Mutating a nanobody against a HIT domain protein

The target is a HIT domain-containing protein from Methylophilaceae. The site takes in its N-terminal stretch, the strand that follows, and a helix near the C-terminus.

Target sequence: MTSCTICNLIEGEIIWSDNIIRVVLLDHQDYKGYCRVELISHTKEMTDLDEALQFKVMRCVFKVEEVLKKIFSPEKINLASLGNKTPHIHWHVIPRFKEDPHFPNSHWGEKLREGMRQAISTKEKKDLIQLLSQSLGQ

Starting nanobody: QVQLQESGGGLVQPGGSLRLSCAASGDISSINLMGWYRQSPGKQRELVATINSNGNTNHVYSVKGRFTISRENAKNAWYLQMNSLKPEDTGVYYCHALLREGDTSWGQGTQVTVSS

Structure prediction before any mutation:
Amino acid sequence: MTSCTICNLIEGEIIWSDNIIRVVLLDHQDYKGYCRVELISHTKEMTDLDEALQFKVMRCVFKVEEVLKKIFSPEKINLASLGNKTPHIHWHVIPRFKEDPHFPNSHWGEKLREGMRQAISTKEKKDLIQLLSQSLGQ
Amino acid sequence: QVQLQESGGGLVQPGGSLRLSCAASGDISSINLMGWYRQSPGKQRELVATINSNGNTNHVYSVKGRFTISRENAKNAWYLQMNSLKPEDTGVYYCHALLREGDTSWGQGTQVTVSS
């Protein structure tokens, strides 16, 4: 808990939150629009949550995917929940492009190319936050 | 747009207290979430606490029971009351505003040093 990077939000910036879930935008030069959907409470597994909370988390994940598709038109969105290093419920929501460093492989694998190295623009970030607010509410 | 200015940092002994202030100007009514983050030397910036427009707060585990985020609507100000300060609380503290229309704003930071 005190060492949990998710509990302390050591990486990224909150772009949407309610009392239960937050959406964090990562500052990743190679993966523009890379978000995480994080449960605020330290809970290890999705099945440790009751069904209503499971569905609430996944609905948020799906809404983030929808917004990222609209803004970035990626080749694919990758959805992943791992957690071996950080056993705290979180979902990666990653826009993937044929030109990104690892496509078609997982971004945790071997880098195949340099990629575009583009940061999210101020306009794209504003659109992302605005659409999340509209889609998820407060 | 929203402009943020922090104040209230300083040097304090372990066990002491400080109260940080974040003064906001501009489109205050558009603020959806206010937060305090901190950055210690050689480390990444980390969340400390948030307060939403409804007054609901959240504090990270490492400061729970010691720090309290609050707001004073009449002054367009947000506060971080820091009690029982420890050397590991040393760092630059930033306030952050997330606006409904999608803009974000950071203050310039205020230094907190906890040392004997």

Residues are numbered sequentially along each chain, not by an antibody scheme. All structures and effects here come from comparing computed models, and none is measured.

At the start, the nanobody's framework does much of the work: Tyr37 hydrogen-bonds to the backbone of target Ile14, Leu47 rests on target Leu9 and Ile14, and Trp106 lies against target Glu13. CDR3 bridges strand and helix, with His96 and Thr104 both hydrogen-bonded to that glutamate. Every mutation is in the nanobody and is judged against the parent, the best design so far.

The first design is G102V, at a CDR3 glycine that grazes Lys126, Ile129 and Gln130 on the target helix. Predicted affinity falls sharply, and the model cannot place the nanobody reliably. A branched side chain may crowd the helix or restrict a bend that glycine permits.

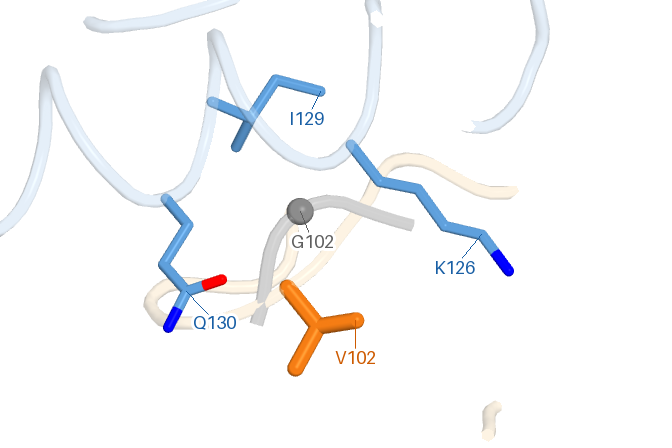
G102V near target Lys126, Ile129 and Gln130, with the old residue in gray, the new side chain in orange and target residues in blue. Here and below, any dashes link polar atoms that lie close in one sampled model; a bond that most other predictions lack is treated as absent in the text.

L98P changes the CDR3 leucine that sits against target Ile15 and Ile129. This design ranks far lower, with no dependable pose. Leucine suits that hydrophobic pair, whereas proline has less reach and no backbone NH, so both packing and loop shape probably suffer.

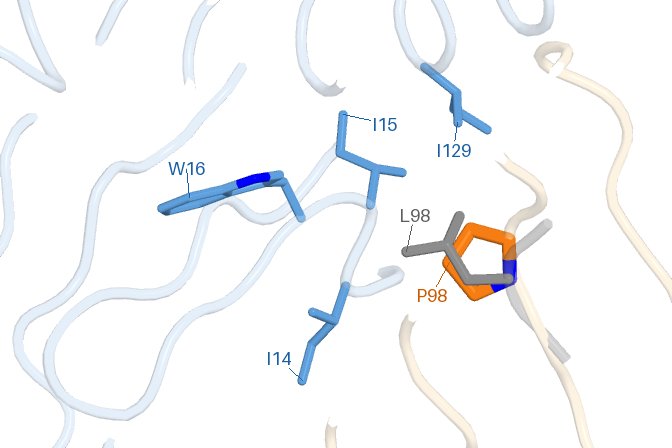
L98P with target Ile14, Ile15, Trp16 and Ile129.

In CDR1, L33Y replaces a leucine lying on target Ile14. Computed binding goes down steeply, and the complex becomes uncertain. An aromatic ring may be too bulky beside the strand.

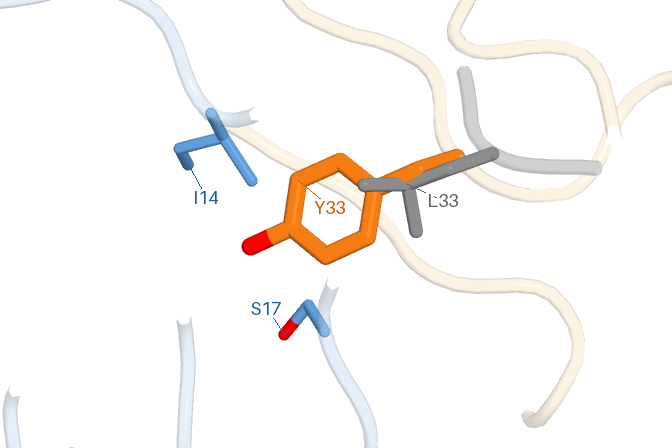
L33Y beside target Ile14 and Ser17.

Next, N58F and L98Y come together. Asn58, in CDR2, only brushes target Ile40, while Leu98 contacts the target's Ile15 and Ile129. The predicted effect is strongly negative, and no trustworthy pose emerges. Either new ring could be crowding the interface.

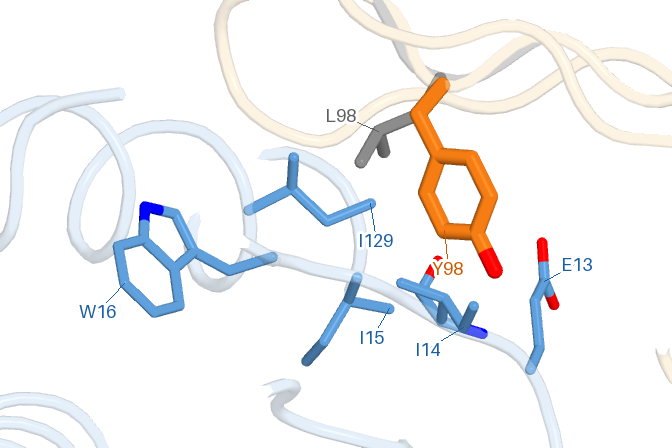
L98Y laid onto the earlier pose, with target residues Glu13 to Trp16 and Ile129.

N58E with D103S changes that lightly engaged asparagine and the CDR3 aspartate that forms a salt bridge with target Lys126. By the model, this design is much less likely to bind, and its placement is unresolved. Serine cannot supply the lysine's countercharge, but the new glutamate could equally be responsible.

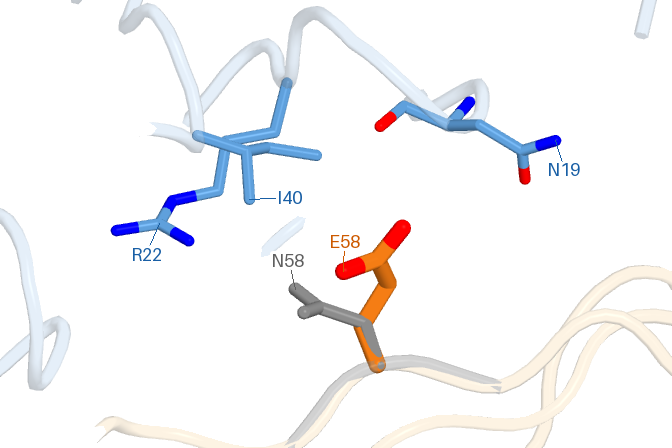
N58E laid onto the earlier pose, near target Asn19, Arg22 and Ile40.

Another design combines N56Y, at a CDR2 residue resting on target Asn19, with G102N, at the glycine skimming the helix. It ranks lower than the parent. Tyr56 keeps the Asn19 contact, Asn102 lies against target Gln130, and nanobody Asn32 and Ser62 gain hydrogen bonds to target Gln138 and Asn8, respectively. These contacts do not explain the decline, though they show that position 102 can hold a side chain in a modelled complex.

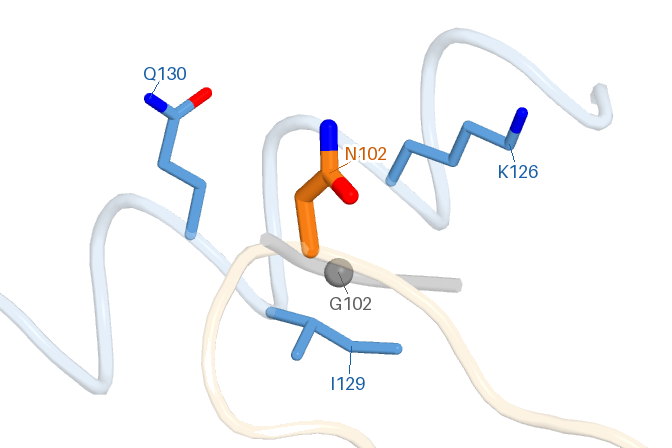
G102N next to target Lys126, Ile129 and Gln130.

R100Y and D103N both lie in CDR3, where Arg100 makes glancing contact with target Ser133 and Asp103 pairs with target Lys126. Predicted affinity falls. Tyr100 lies against target Gln138 and makes a backbone hydrogen bond to Ser133, while Asn103 loses the salt bridge and merely grazes target Ile129. The missing charge is a plausible cause, although the two mutations are not separated.

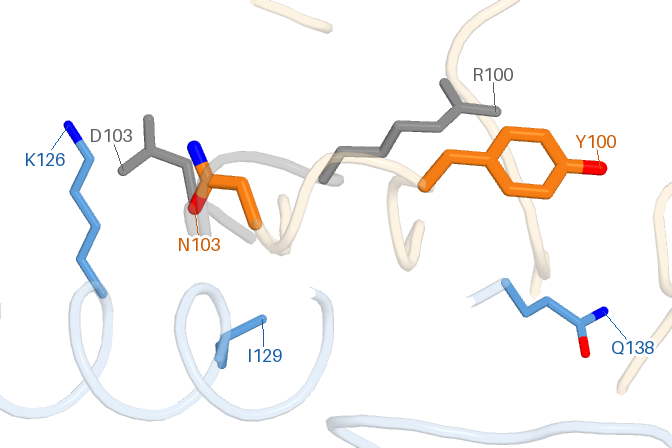
R100Y and D103N with target Lys126, Ile129 and Gln138.

N58D, made alone, turns the amide near target Ile40 into an acid of almost the same shape. Computed binding goes down heavily, leaving no credible pose. With target Arg22 nearby, an acid might have seemed welcome, and the asparagine's faint contact does not account for this sensitivity.

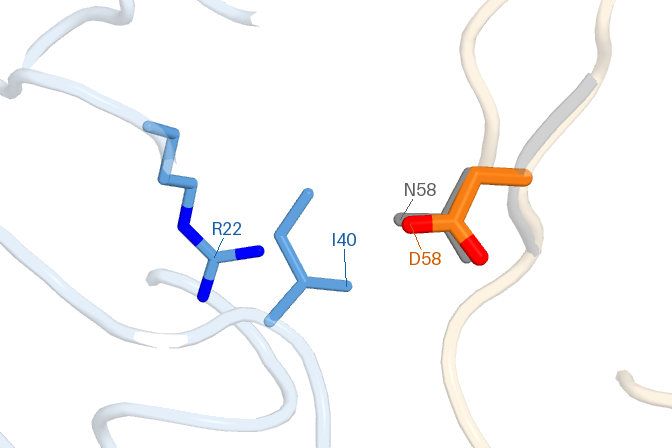
N58D laid onto the earlier pose, beside target Arg22 and Ile40.

N32L alters a CDR1 asparagine that just reaches the target's C-terminal Gln138. The predicted effect is negative. Leucine lies more closely against that glutamine, but a polar, probably mobile chain end may offer little reward for a hydrophobic side chain.

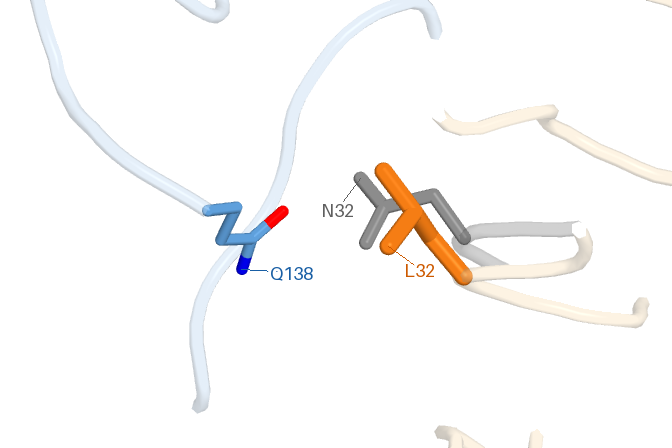
N32L with target Gln138.

G102D puts an acid in place of the glycine alongside target Lys126, Ile129 and Gln130. The design ranks far below the parent and has no settled placement. Since the similarly sized asparagine kept a pose, size is unlikely to be the whole reason; a charge in cramped quarters may add to the cost of losing glycine.

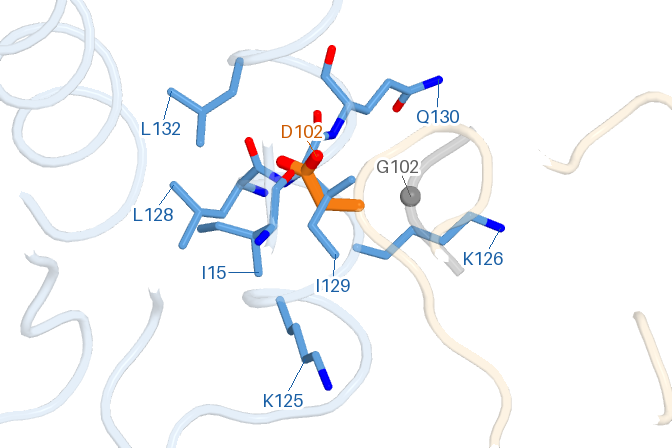
G102D laid onto the earlier pose, with target Ile15 and helix residues including Lys126, Ile129 and Gln130.

L33F swaps the leucine on target Ile14 for phenylalanine. The model finds this design far less likely to bind and cannot dock it with confidence. Tyrosine did the same, which points to the ring itself as the problem, more than the hydroxyl.

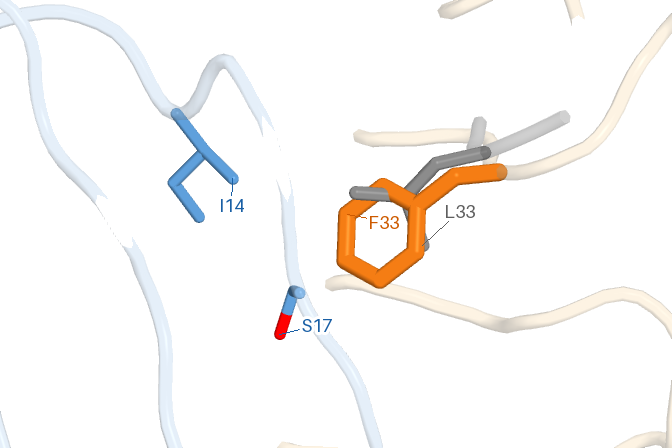
L33F near target Ile14 and Ser17.

N52L changes a CDR2 asparagine that has only slight contact with target Asn19. Predicted affinity rises, and this design becomes the parent. Leu52 settles against target Ser17 and Asp18, where the strand runs into a loop, while nanobody Thr104 loses its hydrogen bond to target Glu13. The closer fit apparently outweighs that loss, since even polar residues offer backbone and carbon atoms for a leucine to cover.

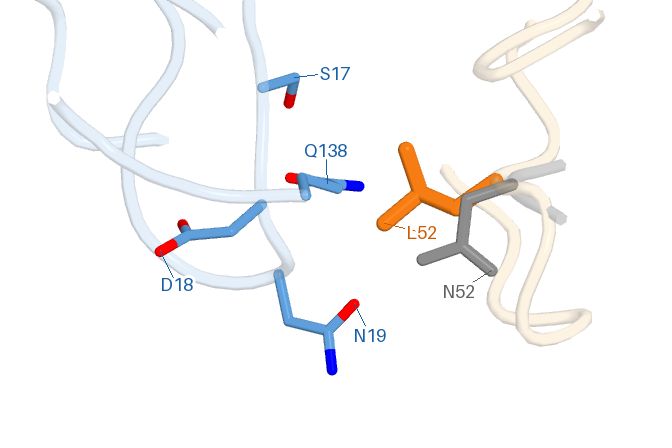
N52L with target Ser17, Asp18, Asn19 and Gln138.

On this parent, L52I is paired with N58G. Leu52 rests on target Ser17 and Asp18, and Asn58 brushes target Arg22 and Ile40. Computed binding drops a long way, with no reliable pose. Isoleucine branches nearer the backbone and may fit poorly, but position 58 has already proved sensitive by itself.

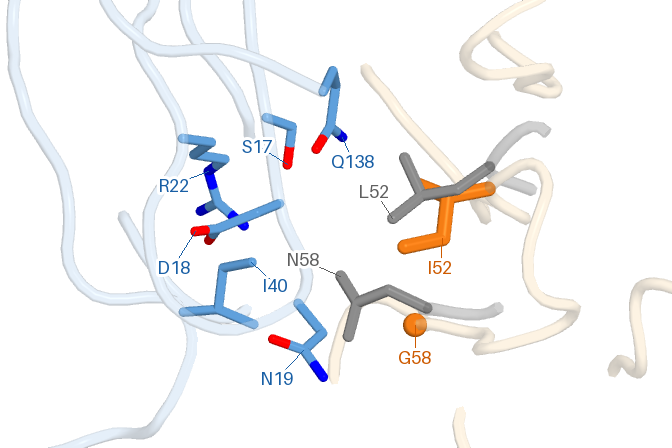
L52I and N58G with target Ser17, Asp18, Asn19, Arg22, Ile40 and Gln138.

L98Y and G102Q change the leucine on target Ile15 and Ile129 and the glycine that now skims target Lys125, Lys126, Ile129 and Gln130. This pair ranks much lower, and the model finds no convincing arrangement. Both mutations add bulk facing the helix, so crowding is plausible from either.

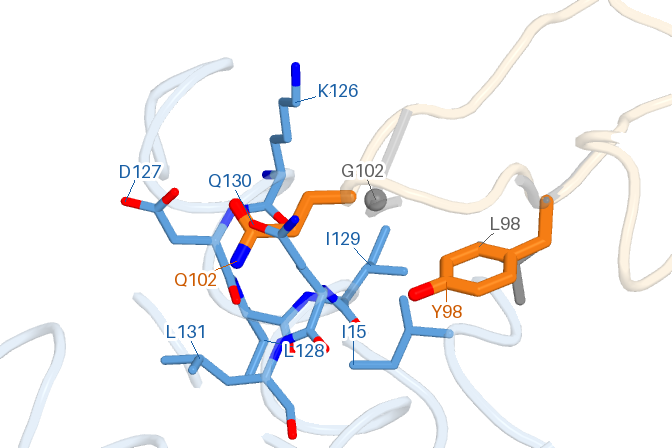
L98Y and G102Q laid onto the earlier pose, with target Ile15 and helix residues Lys126 to Leu131.

R100Y and E101T replace two loosely engaged CDR3 residues: Arg100 grazes target Gln130, Ser133 and Gln138, and Glu101 grazes target Lys126 and Gln130. Computed binding goes up, and both mutations are carried forward. Tyr100 lies against Gln138, while Thr101 keeps the glutamate's faint contacts. The ring may give the glutamine a better surface than a flexible arginine does, though neither mutation is tested alone. The earlier decline with R100Y now looks more attributable to D103N, allowing for the different background.

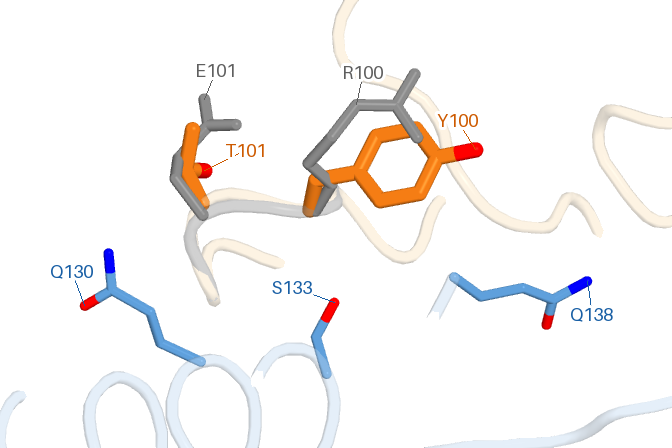
R100Y and E101T near target Gln130, Ser133 and Gln138.

Y100W enlarges the ring resting on target Gln138. The predicted effect is large and negative. Tryptophan loses that contact and only brushes target Ser133, which suggests that the bigger ring cannot sit as tyrosine does.

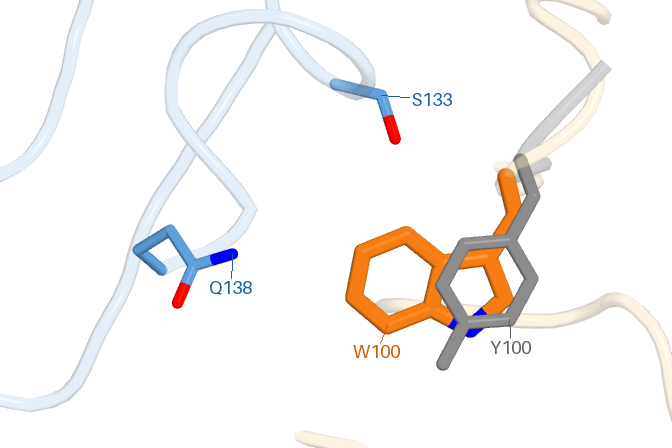
Y100W with target Ser133 and Gln138.

The best design overall carries N52L, R100Y and E101T. It ranks far above the start, although its predicted interface is only moderately confident.

Best design: QVQLQESGGGLVQPGGSLRLSCAASGDISSINLMGWYRQSPGKQRELVATILSNGNTNHVYSVKGRFTISRENAKNAWYLQMNSLKPEDTGVYYCHALLYTGDTSWGQGTQVTVSS

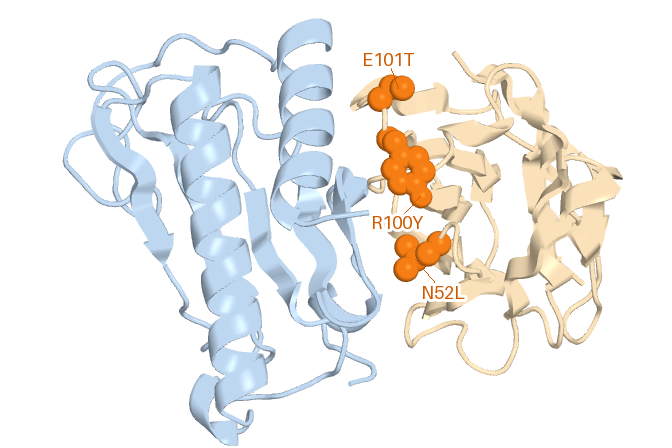
The final complex, with the target in pale blue, the nanobody in pale orange and side chains that differ from the start as orange spheres.

For this target, the predictions favor a binder that covers the N-terminal stretch and strand while reaching across to the helix. Nanobody Tyr37 and Leu47 hold target Ile14, His96 and Trp106 meet target Glu13, and Leu47, Tyr61 and Ser62 hydrogen-bond along target Cys7 to Leu9. These positions persist in the models but were never varied.

Among the nanobody positions tested, the predictions favor leucine at 52 against target Ser17 and Asp18, and leucine at 98 between target Ile15 and Ile129. They also favor tyrosine at 100 against target Gln138, accompanied by threonine at 101, and an acid at 103 for target Lys126, though that evidence comes from paired mutations. Asn32, Leu33, Asn58 and Gly102 are best kept, even where their contacts look slight. The changes to avoid are leucine at 32, aromatic rings at 33, aspartate at 58, proline and possibly tyrosine at 98, tryptophan at 100, and valine or aspartate at 102.